Student: The target is a DUF1801 domain-containing protein from Stenotrophomonas, possibly just one domain of it: MTAPVDFTAKCFGANLRLTRDSDSSWRISLYTFVGKNKTLRNIAFACTHPGKVPRVVPPDADADTPAALWLGSAAFDLPDTLAPKIQAFLAEHAKGGAA

The starting binder is a nanobody: EVQLVESGGGVVQPGGSLRLSCAASGFTRRNYSLSWVRQAPGKGPEWVSSIFVFFIFPLYADSVKGRFTISRDNSKNTLYLQMNSLRPEDTALYYCARDSPDGESPDDEFHFDHSSQGTLVTVSS

Computed backbone of the complex, before any changes:
Amino acid sequence: MTAPVDFTAKCFGANLRLTRDSDSSWRISLYTFVGKNKTLRNIAFACTHPGKVPRVVPPDADADTPAALWLGSAAFDLPDTLAPKIQAFLAEHAKGGAA
Amino acid sequence: EVQLVESGGGVVQPGGSLRLSCAASGFTRRNYSLSWVRQAPGKGPEWVSSIFVFFIFPLYADSVKGRFTISRDNSKNTLYLQMNSLRPEDTALYYCARDSPDGESPDDEFHFDHSSQGTLVTVSS
């Protein structure tokens, strides 16, 4: 068991949280805040099974596709400036697929 | 270069309707969220509505919910605000804006890096 870790950033104007939980599963949420009370509203959510590490897929300029983050069967487009930050976070906190 | 050009303002009676448009250009990615902001004379900016484009997720200020509808035509890269049941307190300069650069820390605010010049909406009898 390891301590949970989070990566957080703005992503295309939303708030992104990518979390490795103590069971080595991964979650992503995209969220915002609404109303006078600033109530949190989820825009999108996905998770992996324990031991499945998310992947950053690089952009393809020839196909005009942005970088993306893949978790399980879900994919999330990433801004070009955010993709390398998430890649570094995964390299630091994912024990690799072989581990 | 990023440009946002709005149109559709004017003078309308209470209870009337207007539709604002915001043409966006110079974006290499269409995924940026876009917002409408208004500023009444002598007041600070007031957020009106936003849409998170990749997920088509509209948000509204409480003061306009049920009366205003935000939408976006991705093929034309154009943002719209349909304003119905207009009231005198809706009188303001309306402009559209793009959110701040990605990678910044999360918070509960929008941070605009580009905005249009604005179009005046006047609601009076």
């Amino acid at each position: 068991m390891t301590a949970p870790v989070d990566f957080t950033a703005k992503c295309f104007g939303a708030n992104l949280r990518l979390t490795r939980d103590s069971d080595s599963s991964w979650r992503i949420s995209l969220y915002t805040f609404v109303g006078k009370n600033k109530t949190l509203r989820n825009i999108a959510f996905a998770c992996t099974h324990p031991g499945k590490v998310p992947r950053v897929v690089p952009p393809d300029a020839d196909a005009d596709t942005p970088a993306a983050l893949w978790l399980g069967s879900a994919a999330f487009d990433l801004p070009d400036t955010l993709a390398p930050k998430i890649q570094a976070f995964l390299a630091e906190h994912a024990k690799g697929g072989a581990a | 270069e990023v440009q946002l050009v709005e149109s559709g303002g004017g003078v309308v009676q209470p209870g009337g309707s207007l539709r604002l448009s915001c043409a966006a250009s110079g974006f290499t990615r269409r995924n940026y969220s876009l917002s409408w902001v208004r500023q009444a004379p002598g007041k600070g900016p007031e957020w009106v509505s936003s849409i998170f484009v990749f997920f088509i997720f509209p948000l509204y200020a409480d003061s306009v919910k049920g009366r205003f509808t935000i939408s976006r035509d991705n093929s034309k890269n154009t943002l719209y605000l349909q304003m119905n049941s207009l009231r005198p307190e809706d009188t303001a300069l309306y402009y559209c804006a793009r959110d701040s650069p990605d990678g910044e820390s999360p918070d509960d605010e929008f941070h605009f890096d580009h905005s249009s010049q604005g179009t005046l909406v006047t609601v009076s009898s």

How does it sit on the target?

Tutor: It has no reliably predicted position. The structures and effects on binding discussed here are computed, presumably reasonable guesses rather than measurements. Residues are numbered sequentially along each chain, not by an antibody scheme.

Student: What happens with binder Pro106 to Leu?

Tutor: The mutant scores below the start, which remains our reference, the best design so far. Neither is placed with confidence, so contacts cannot explain the difference.

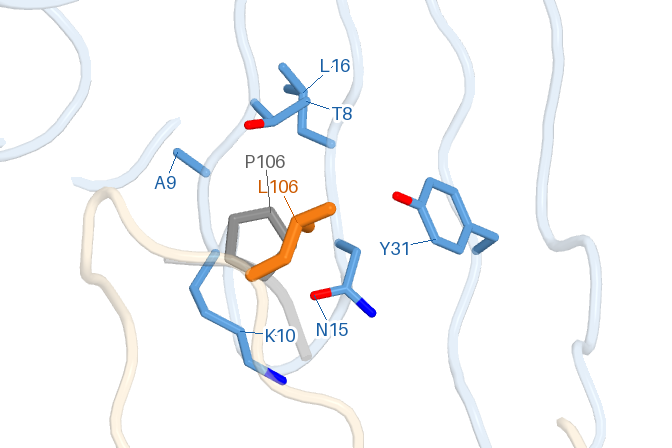
Pro106 to Leu, with the old side chain gray, the new one orange, and target residues including Thr8, Ala9 and Asn15 blue. In every panel, a dashed line is a polar contact in that particular model; only those that persist from model to model count as bonds in the text.

Student: And Phe54 to Asn?

Tutor: Predicted affinity rises sharply, and this becomes the reference. A credible pose appears, with Asn54 lying against target Leu30, Phe76 and Asp77 and hydrogen bonding to the Asp77 backbone. A compact amide can satisfy a backbone polar group as a phenyl ring cannot, which may explain the gain.

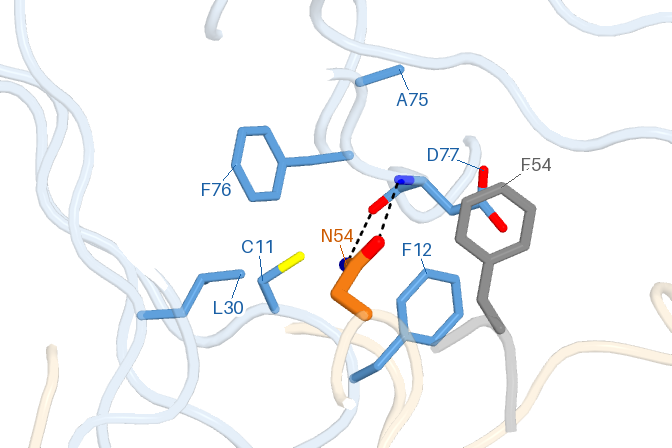
Phe54 to Asn near target Leu30, Phe76 and Asp77, with the old binder laid onto the new pose.

Student: What about Tyr32 to Val with Asp102 to Arg?

Tutor: The calculation strongly disfavors the pair. In the reference, Tyr32 rests on target Phe12, while Asp102 touches target Pro79 and hydrogen bonds to Thr81. The mutant has no dependable pose, and neither substitution can be blamed individually.

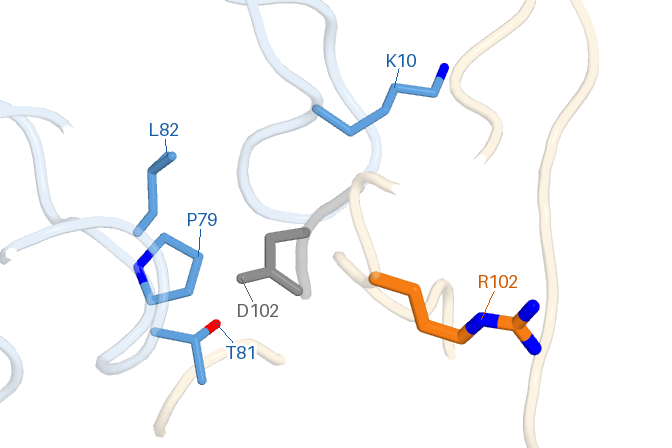
Asp102 to Arg near target Pro79 and Thr81, with the mutant laid onto the earlier pose.

Student: How does Phe55 to Leu fare?

Tutor: It scores far below the reference. Phe55 leans on target Ile43, and with leucine the binder's placement becomes uncertain. Being hydrophobic is apparently not enough here; the ring's breadth may matter.

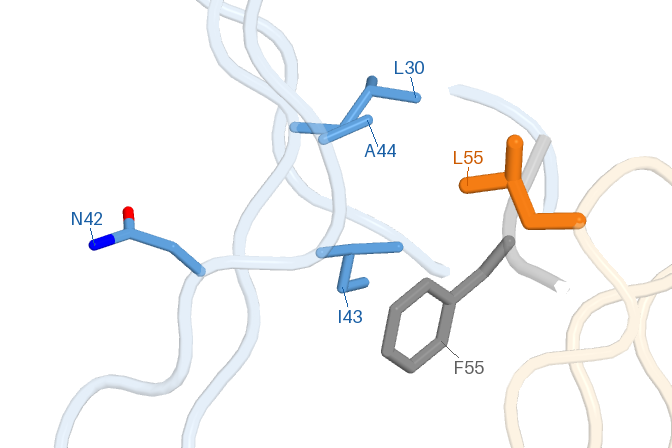
Phe55 to Leu beside target Leu30, Ile43 and Ala44.

Student: And Asp102 to Tyr?

Tutor: Predicted affinity falls. Tyrosine lies against target Thr81, Leu82 and Lys85, but gives up aspartate's contact with Pro79 and its hydrogen bond to Thr81. The new packing seems not to repay those losses.

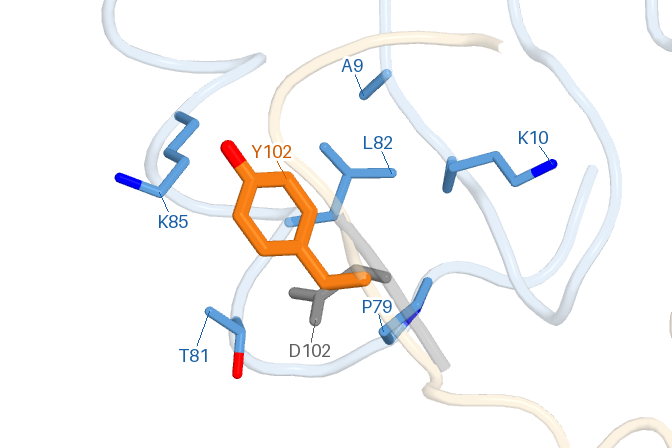
Asp102 to Tyr among target Pro79, Thr81, Leu82 and Lys85.

Student: What does Pro101 to Lys do?

Tutor: It is disfavored by the calculation. Lysine keeps the backbone hydrogen bond to target Phe12 and adds one to Gly13, but loses proline's packing against Phe12 and Pro79. Nearby, binder Asn31 replaces Tyr32 against target Phe12. Proline's compact ring probably suits this nonpolar spot better than a long, flexible chain.

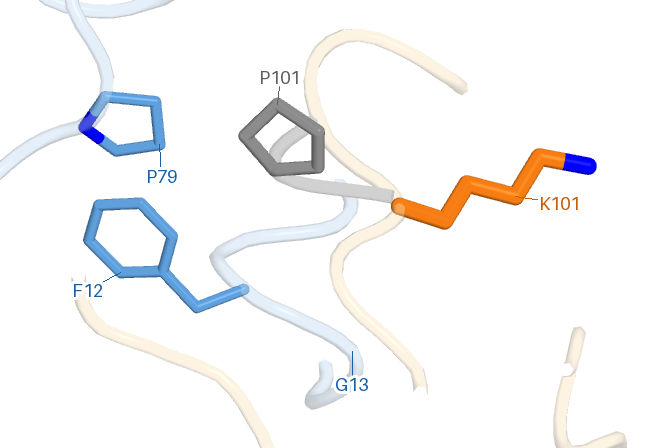
Pro101 to Lys beside target Phe12, Gly13 and Pro79.

Student: And Gly103 to Ser?

Tutor: Predicted affinity drops steeply. Gly103 makes a backbone-to-backbone hydrogen bond with target Lys10, whereas the mutant cannot be placed reliably. Glycine permits tight spacing and unusual backbone angles, and this loop may need one or both.

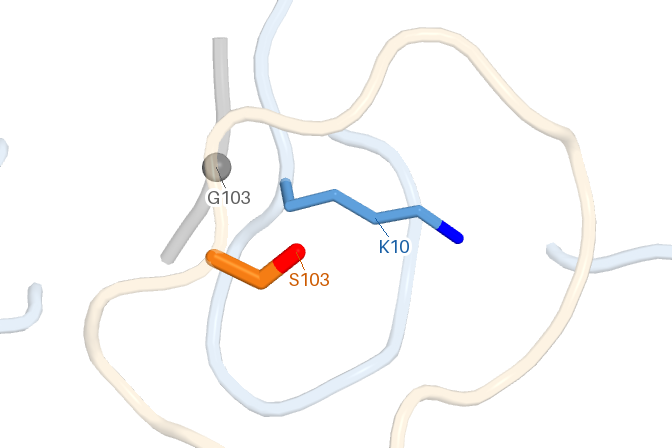
Gly103 to Ser next to target Lys10.

Student: What about Gly103 to Lys together with Asp108 to Asn?

Tutor: This mutant scores far below the reference and has no trustworthy pose. Besides replacing the glycine that bonds to target Lys10, it alters Asp108, which contacts target Phe33 and Lys38 and bonds to that lysine through its backbone. Losing glycine could be enough, so the effect of Asn108 is unresolved.

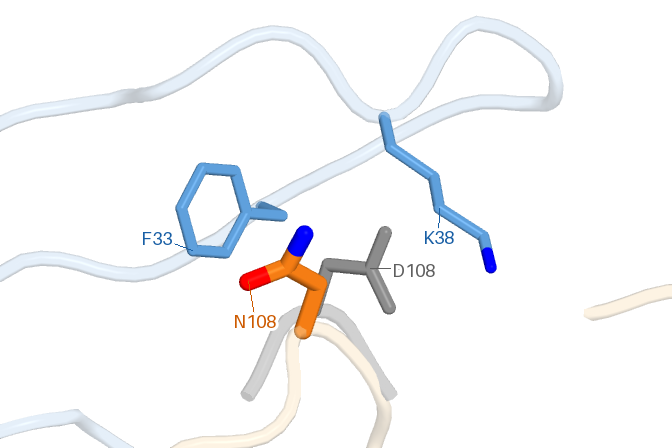
Asp108 to Asn beside target Phe33 and Lys38.

Student: How about Phe52 to Leu?

Tutor: The calculation disfavors it heavily. Phe52 spans target Gly13, Ala14, Thr32 and Ile43, while leucine reaches only Ile43. Binder Phe110 picks up contact with Gly13, but binder Glu109 loses its salt bridge to target Lys38. A flat ring seems to cover this patch better than a branched chain.

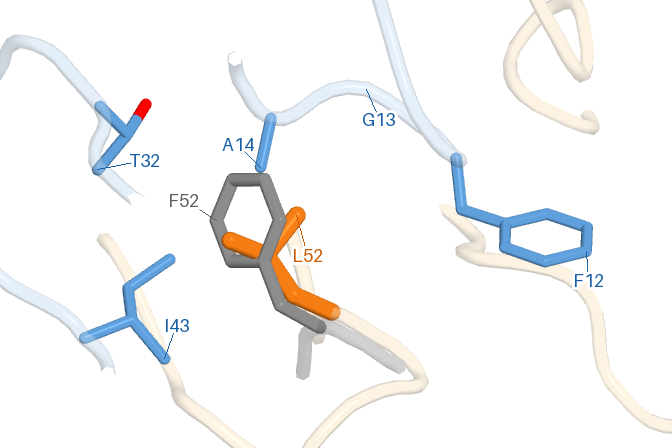
Phe52 to Leu among target Gly13, Ala14, Thr32 and Ile43.

Student: And Asp107 to Ser?

Tutor: There is a large fall in predicted affinity. Asp107 forms a salt bridge with target Lys10, and its backbone bonds to target Asn15. With serine, no clear pose emerges, plausibly because a neutral hydroxyl cannot replace the charge pairing.

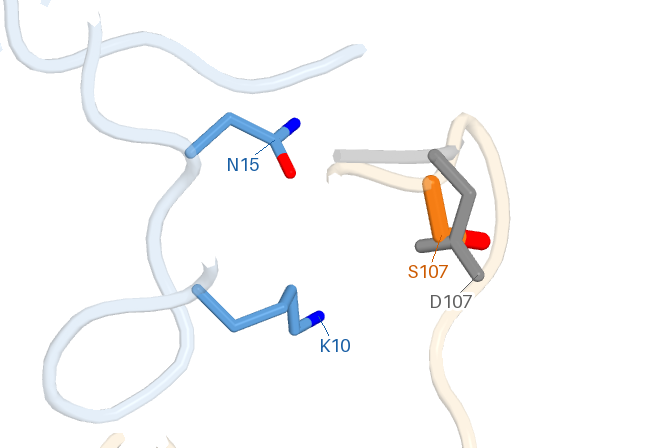
Asp107 to Ser near target Lys10 and Asn15.

Student: What comes of Asn54 to Tyr with Pro101 to Met?

Tutor: The pair scores below the reference. Tyr54 still touches target Asp77 but loses the hydrogen bond and the contacts with Leu30 and Phe76. Met101 bonds through its backbone to target Phe12 and Gly13, and lies against Lys10 instead of Phe12 and Pro79. Either substitution could contribute.

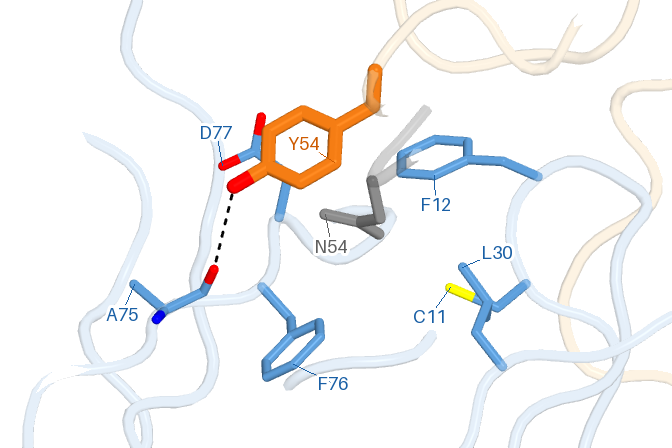
Asn54 to Tyr beside target Leu30, Phe76 and Asp77.

Student: And Thr28 to Ser with Asp107 to Thr?

Tutor: Predicted affinity falls a long way. Either residue at binder position 28 only grazes target Asp64. Thr107 keeps the backbone bond to target Asn15, but offers Lys10 a hydrogen bond in place of a salt bridge. That lost charge is a reasonable suspect, though not isolated here, and new salt bridges from binder Asp99 and Asp108 do not rescue the mutant.

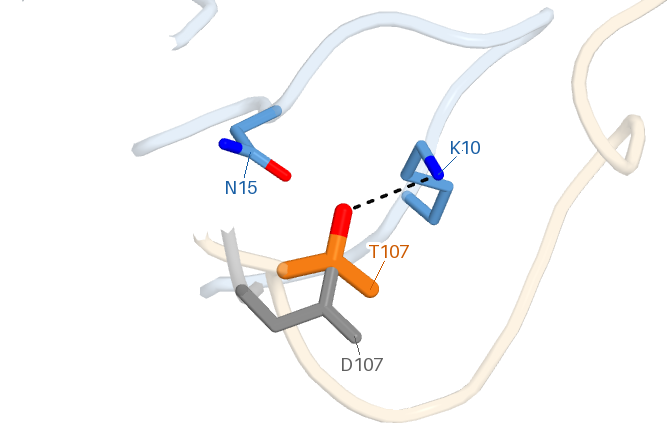
Asp107 to Thr near target Lys10 and Asn15.

Student: What about Phe52 to Trp?

Tutor: It scores far below the reference. Tryptophan retains target Ala14 and Ile43 but loses Gly13 and Thr32, while binder Tyr32 and Val53 both come off target Phe12. With smaller leucine and larger tryptophan both disfavored, the site appears to select phenylalanine's shape.

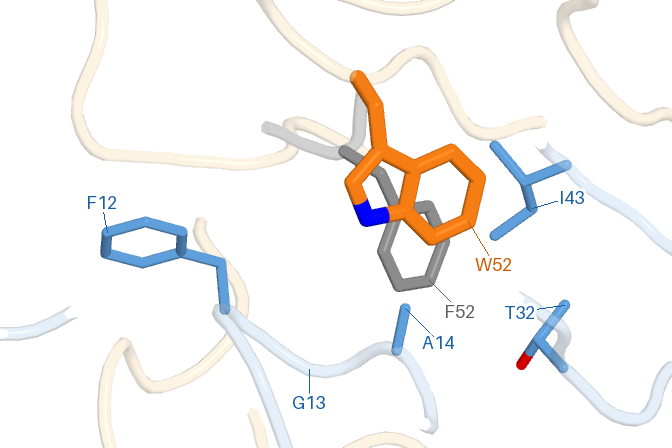
Phe52 to Trp among target Gly13, Ala14, Thr32 and Ile43.

Student: And Ser33 to Arg with Gly103 to Phe?

Tutor: The combination is strongly disfavored by the calculation. Ser33 hydrogen bonds to the backbone of target Phe12, and Gly103 to that of Lys10; the mutant has no convincing placement. Bulky groups may crowd these close approaches, though their effects cannot be separated.

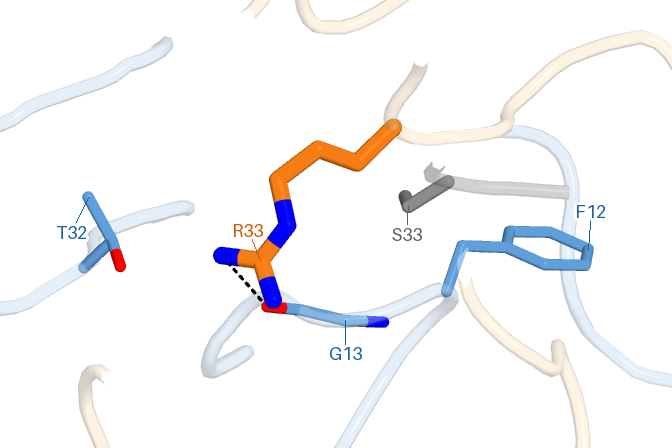
Ser33 to Arg beside target Phe12, Gly13 and Thr32.

Student: How does Glu109 to Arg turn out?

Tutor: Predicted affinity falls sharply, and the pose becomes uncertain. Glu109 has a backbone hydrogen bond to target Lys10 and a salt bridge to Lys38. Reversing its charge presumably turns attraction into repulsion.

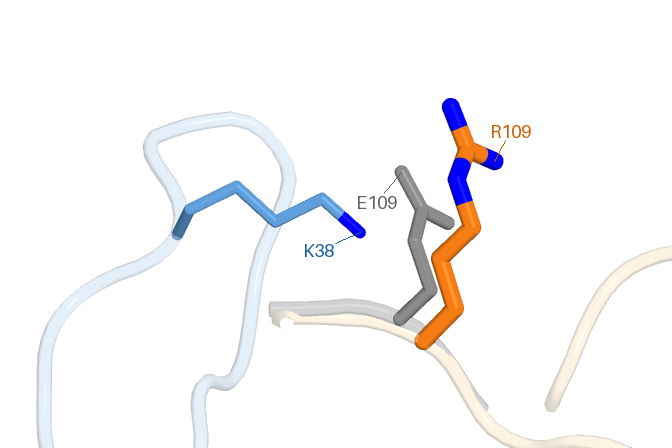
Glu109 to Arg next to target Lys38.

Student: And Ser33 to Met?

Tutor: It scores far below the reference. Methionine touches target Gly13 and bonds to Phe12 through its own backbone, but serine's side-chain hydrogen bond is gone. Binder Phe52 also loses target Gly13, and binder Val53 loses Phe12, suggesting that the longer chain displaces its neighbors.

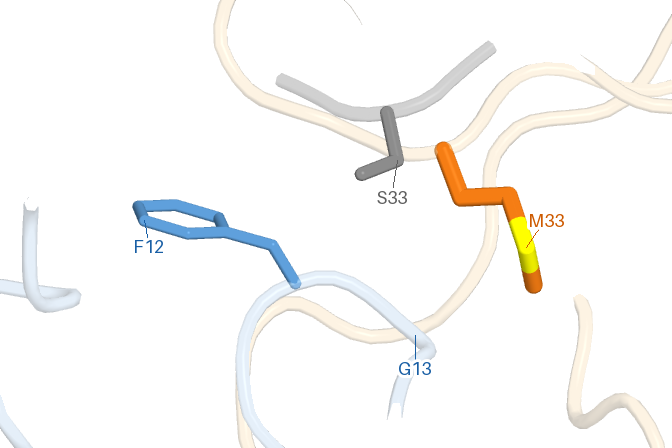
Ser33 to Met beside target Phe12 and Gly13.

Student: What about Arg30 to His with Glu104 to Tyr?

Tutor: The calculation favors this mutant, and both substitutions join Asn54 in the reference. Two salt bridges go, from Arg30 to target Asp64 and from Glu104 to target Lys85. His30 only brushes Asp64, while Tyr104 lies along target Lys10 and takes over the backbone hydrogen bond from binder Gly103. A ring against lysine's hydrocarbon stem may help, but neither substitution is tested alone.

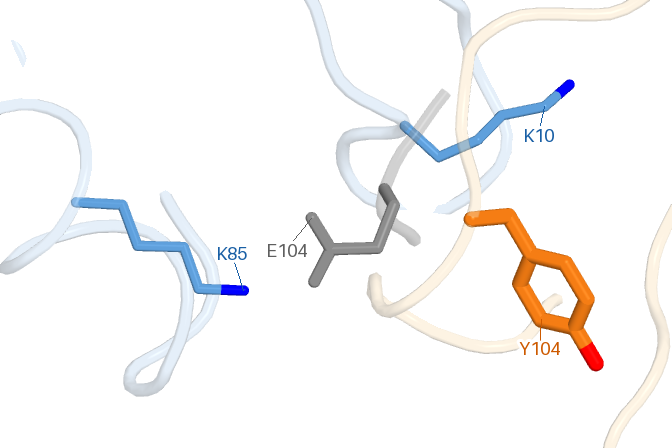
Glu104 to Tyr near target Lys10 and Lys85.

Student: And Ser33 to Thr with Pro106 to Val?

Tutor: They score far below the new reference. Thr33 keeps the hydrogen bond to target Phe12, and Val106 meets target Thr8, Ala9 and Asn15 as proline does. Binder Arg29 loses touch with target Pro66, but the contacts hardly explain so large a drop.

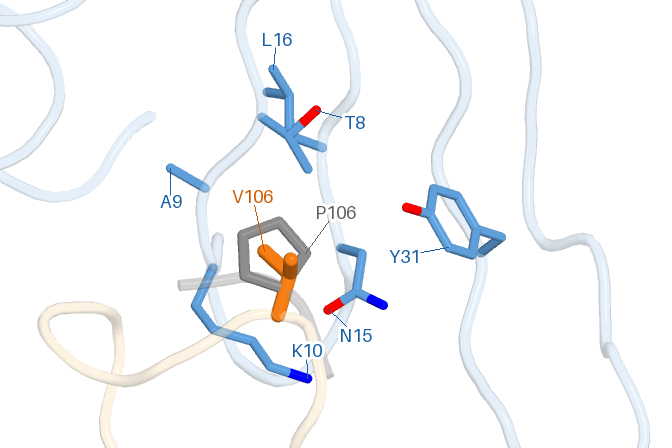
Pro106 to Val beside target Thr8, Ala9 and Asn15.

Student: What about Ser33 to Thr with Asp107 to Ser?

Tutor: Predicted affinity falls steeply. Thr33 preserves the bond to target Phe12, while Ser107 keeps its backbone bond to target Asn15 but trades the Lys10 salt bridge for a hydrogen bond. Binder Glu109 also loses its bridge to target Lys38. This fits a need for negative charge at 107, although threonine may add its own cost.

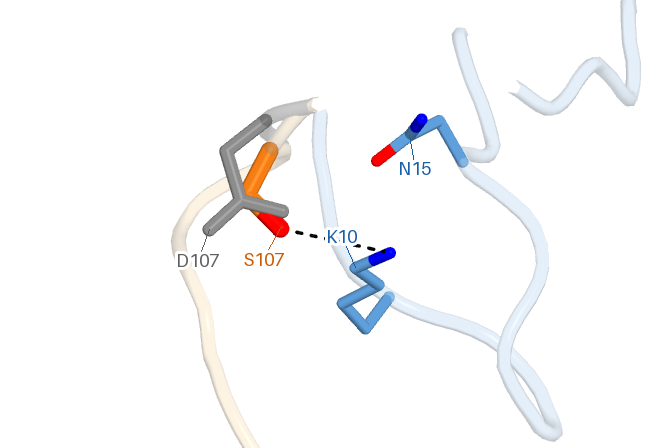
Asp107 to Ser beside target Lys10 and Asn15.

Student: Which design comes out best overall?

Tutor: The one carrying Arg30 to His, Phe54 to Asn and Glu104 to Tyr: EVQLVESGGGVVQPGGSLRLSCAASGFTRHNYSLSWVRQAPGKGPEWVSSIFVNFIFPLYADSVKGRFTISRDNSKNTLYLQMNSLRPEDTALYYCARDSPDGYSPDDEFHFDHSSQGTLVTVSS

It scores far above the start, and its interface is predicted with moderate confidence.

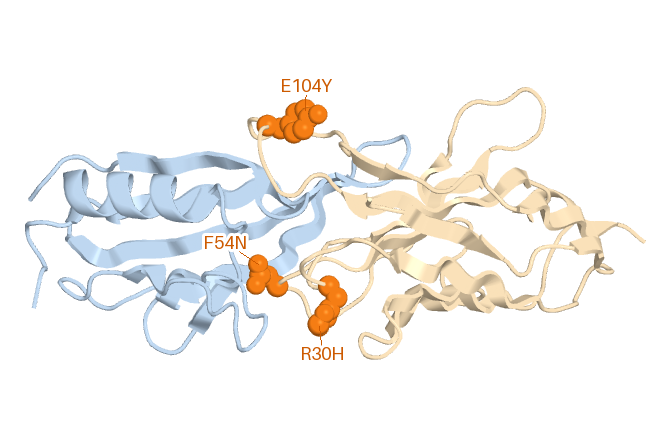
The whole final complex, target pale blue and binder pale orange, with side chains that differ from the start as orange spheres.

Student: So what does this target want from a binder?

Tutor: The predictions favor a close fit around target Phe12, Gly13 and Ile43. On the binder, that means phenylalanine at 52 and 55, proline at 101, and a small hydrogen-bonding serine at 33. Asparagine at 54, bonding to the backbone of target Asp77, gives the clearest gain.

They also favor acidic binder residues at 107 and 109, facing target Lys10 and Lys38, along with Asp102 reaching target Thr81 and glycine at 103. Binder Tyr104 and His30 are supported only as a pair, and they show that some salt bridges are dispensable.

The changes to avoid, by these calculations, are resizing the ring at 52, swapping the one at 55 for leucine, putting an aromatic at 54, adding bulk at 33 or 103, and removing or reversing the charges that meet those two target lysines.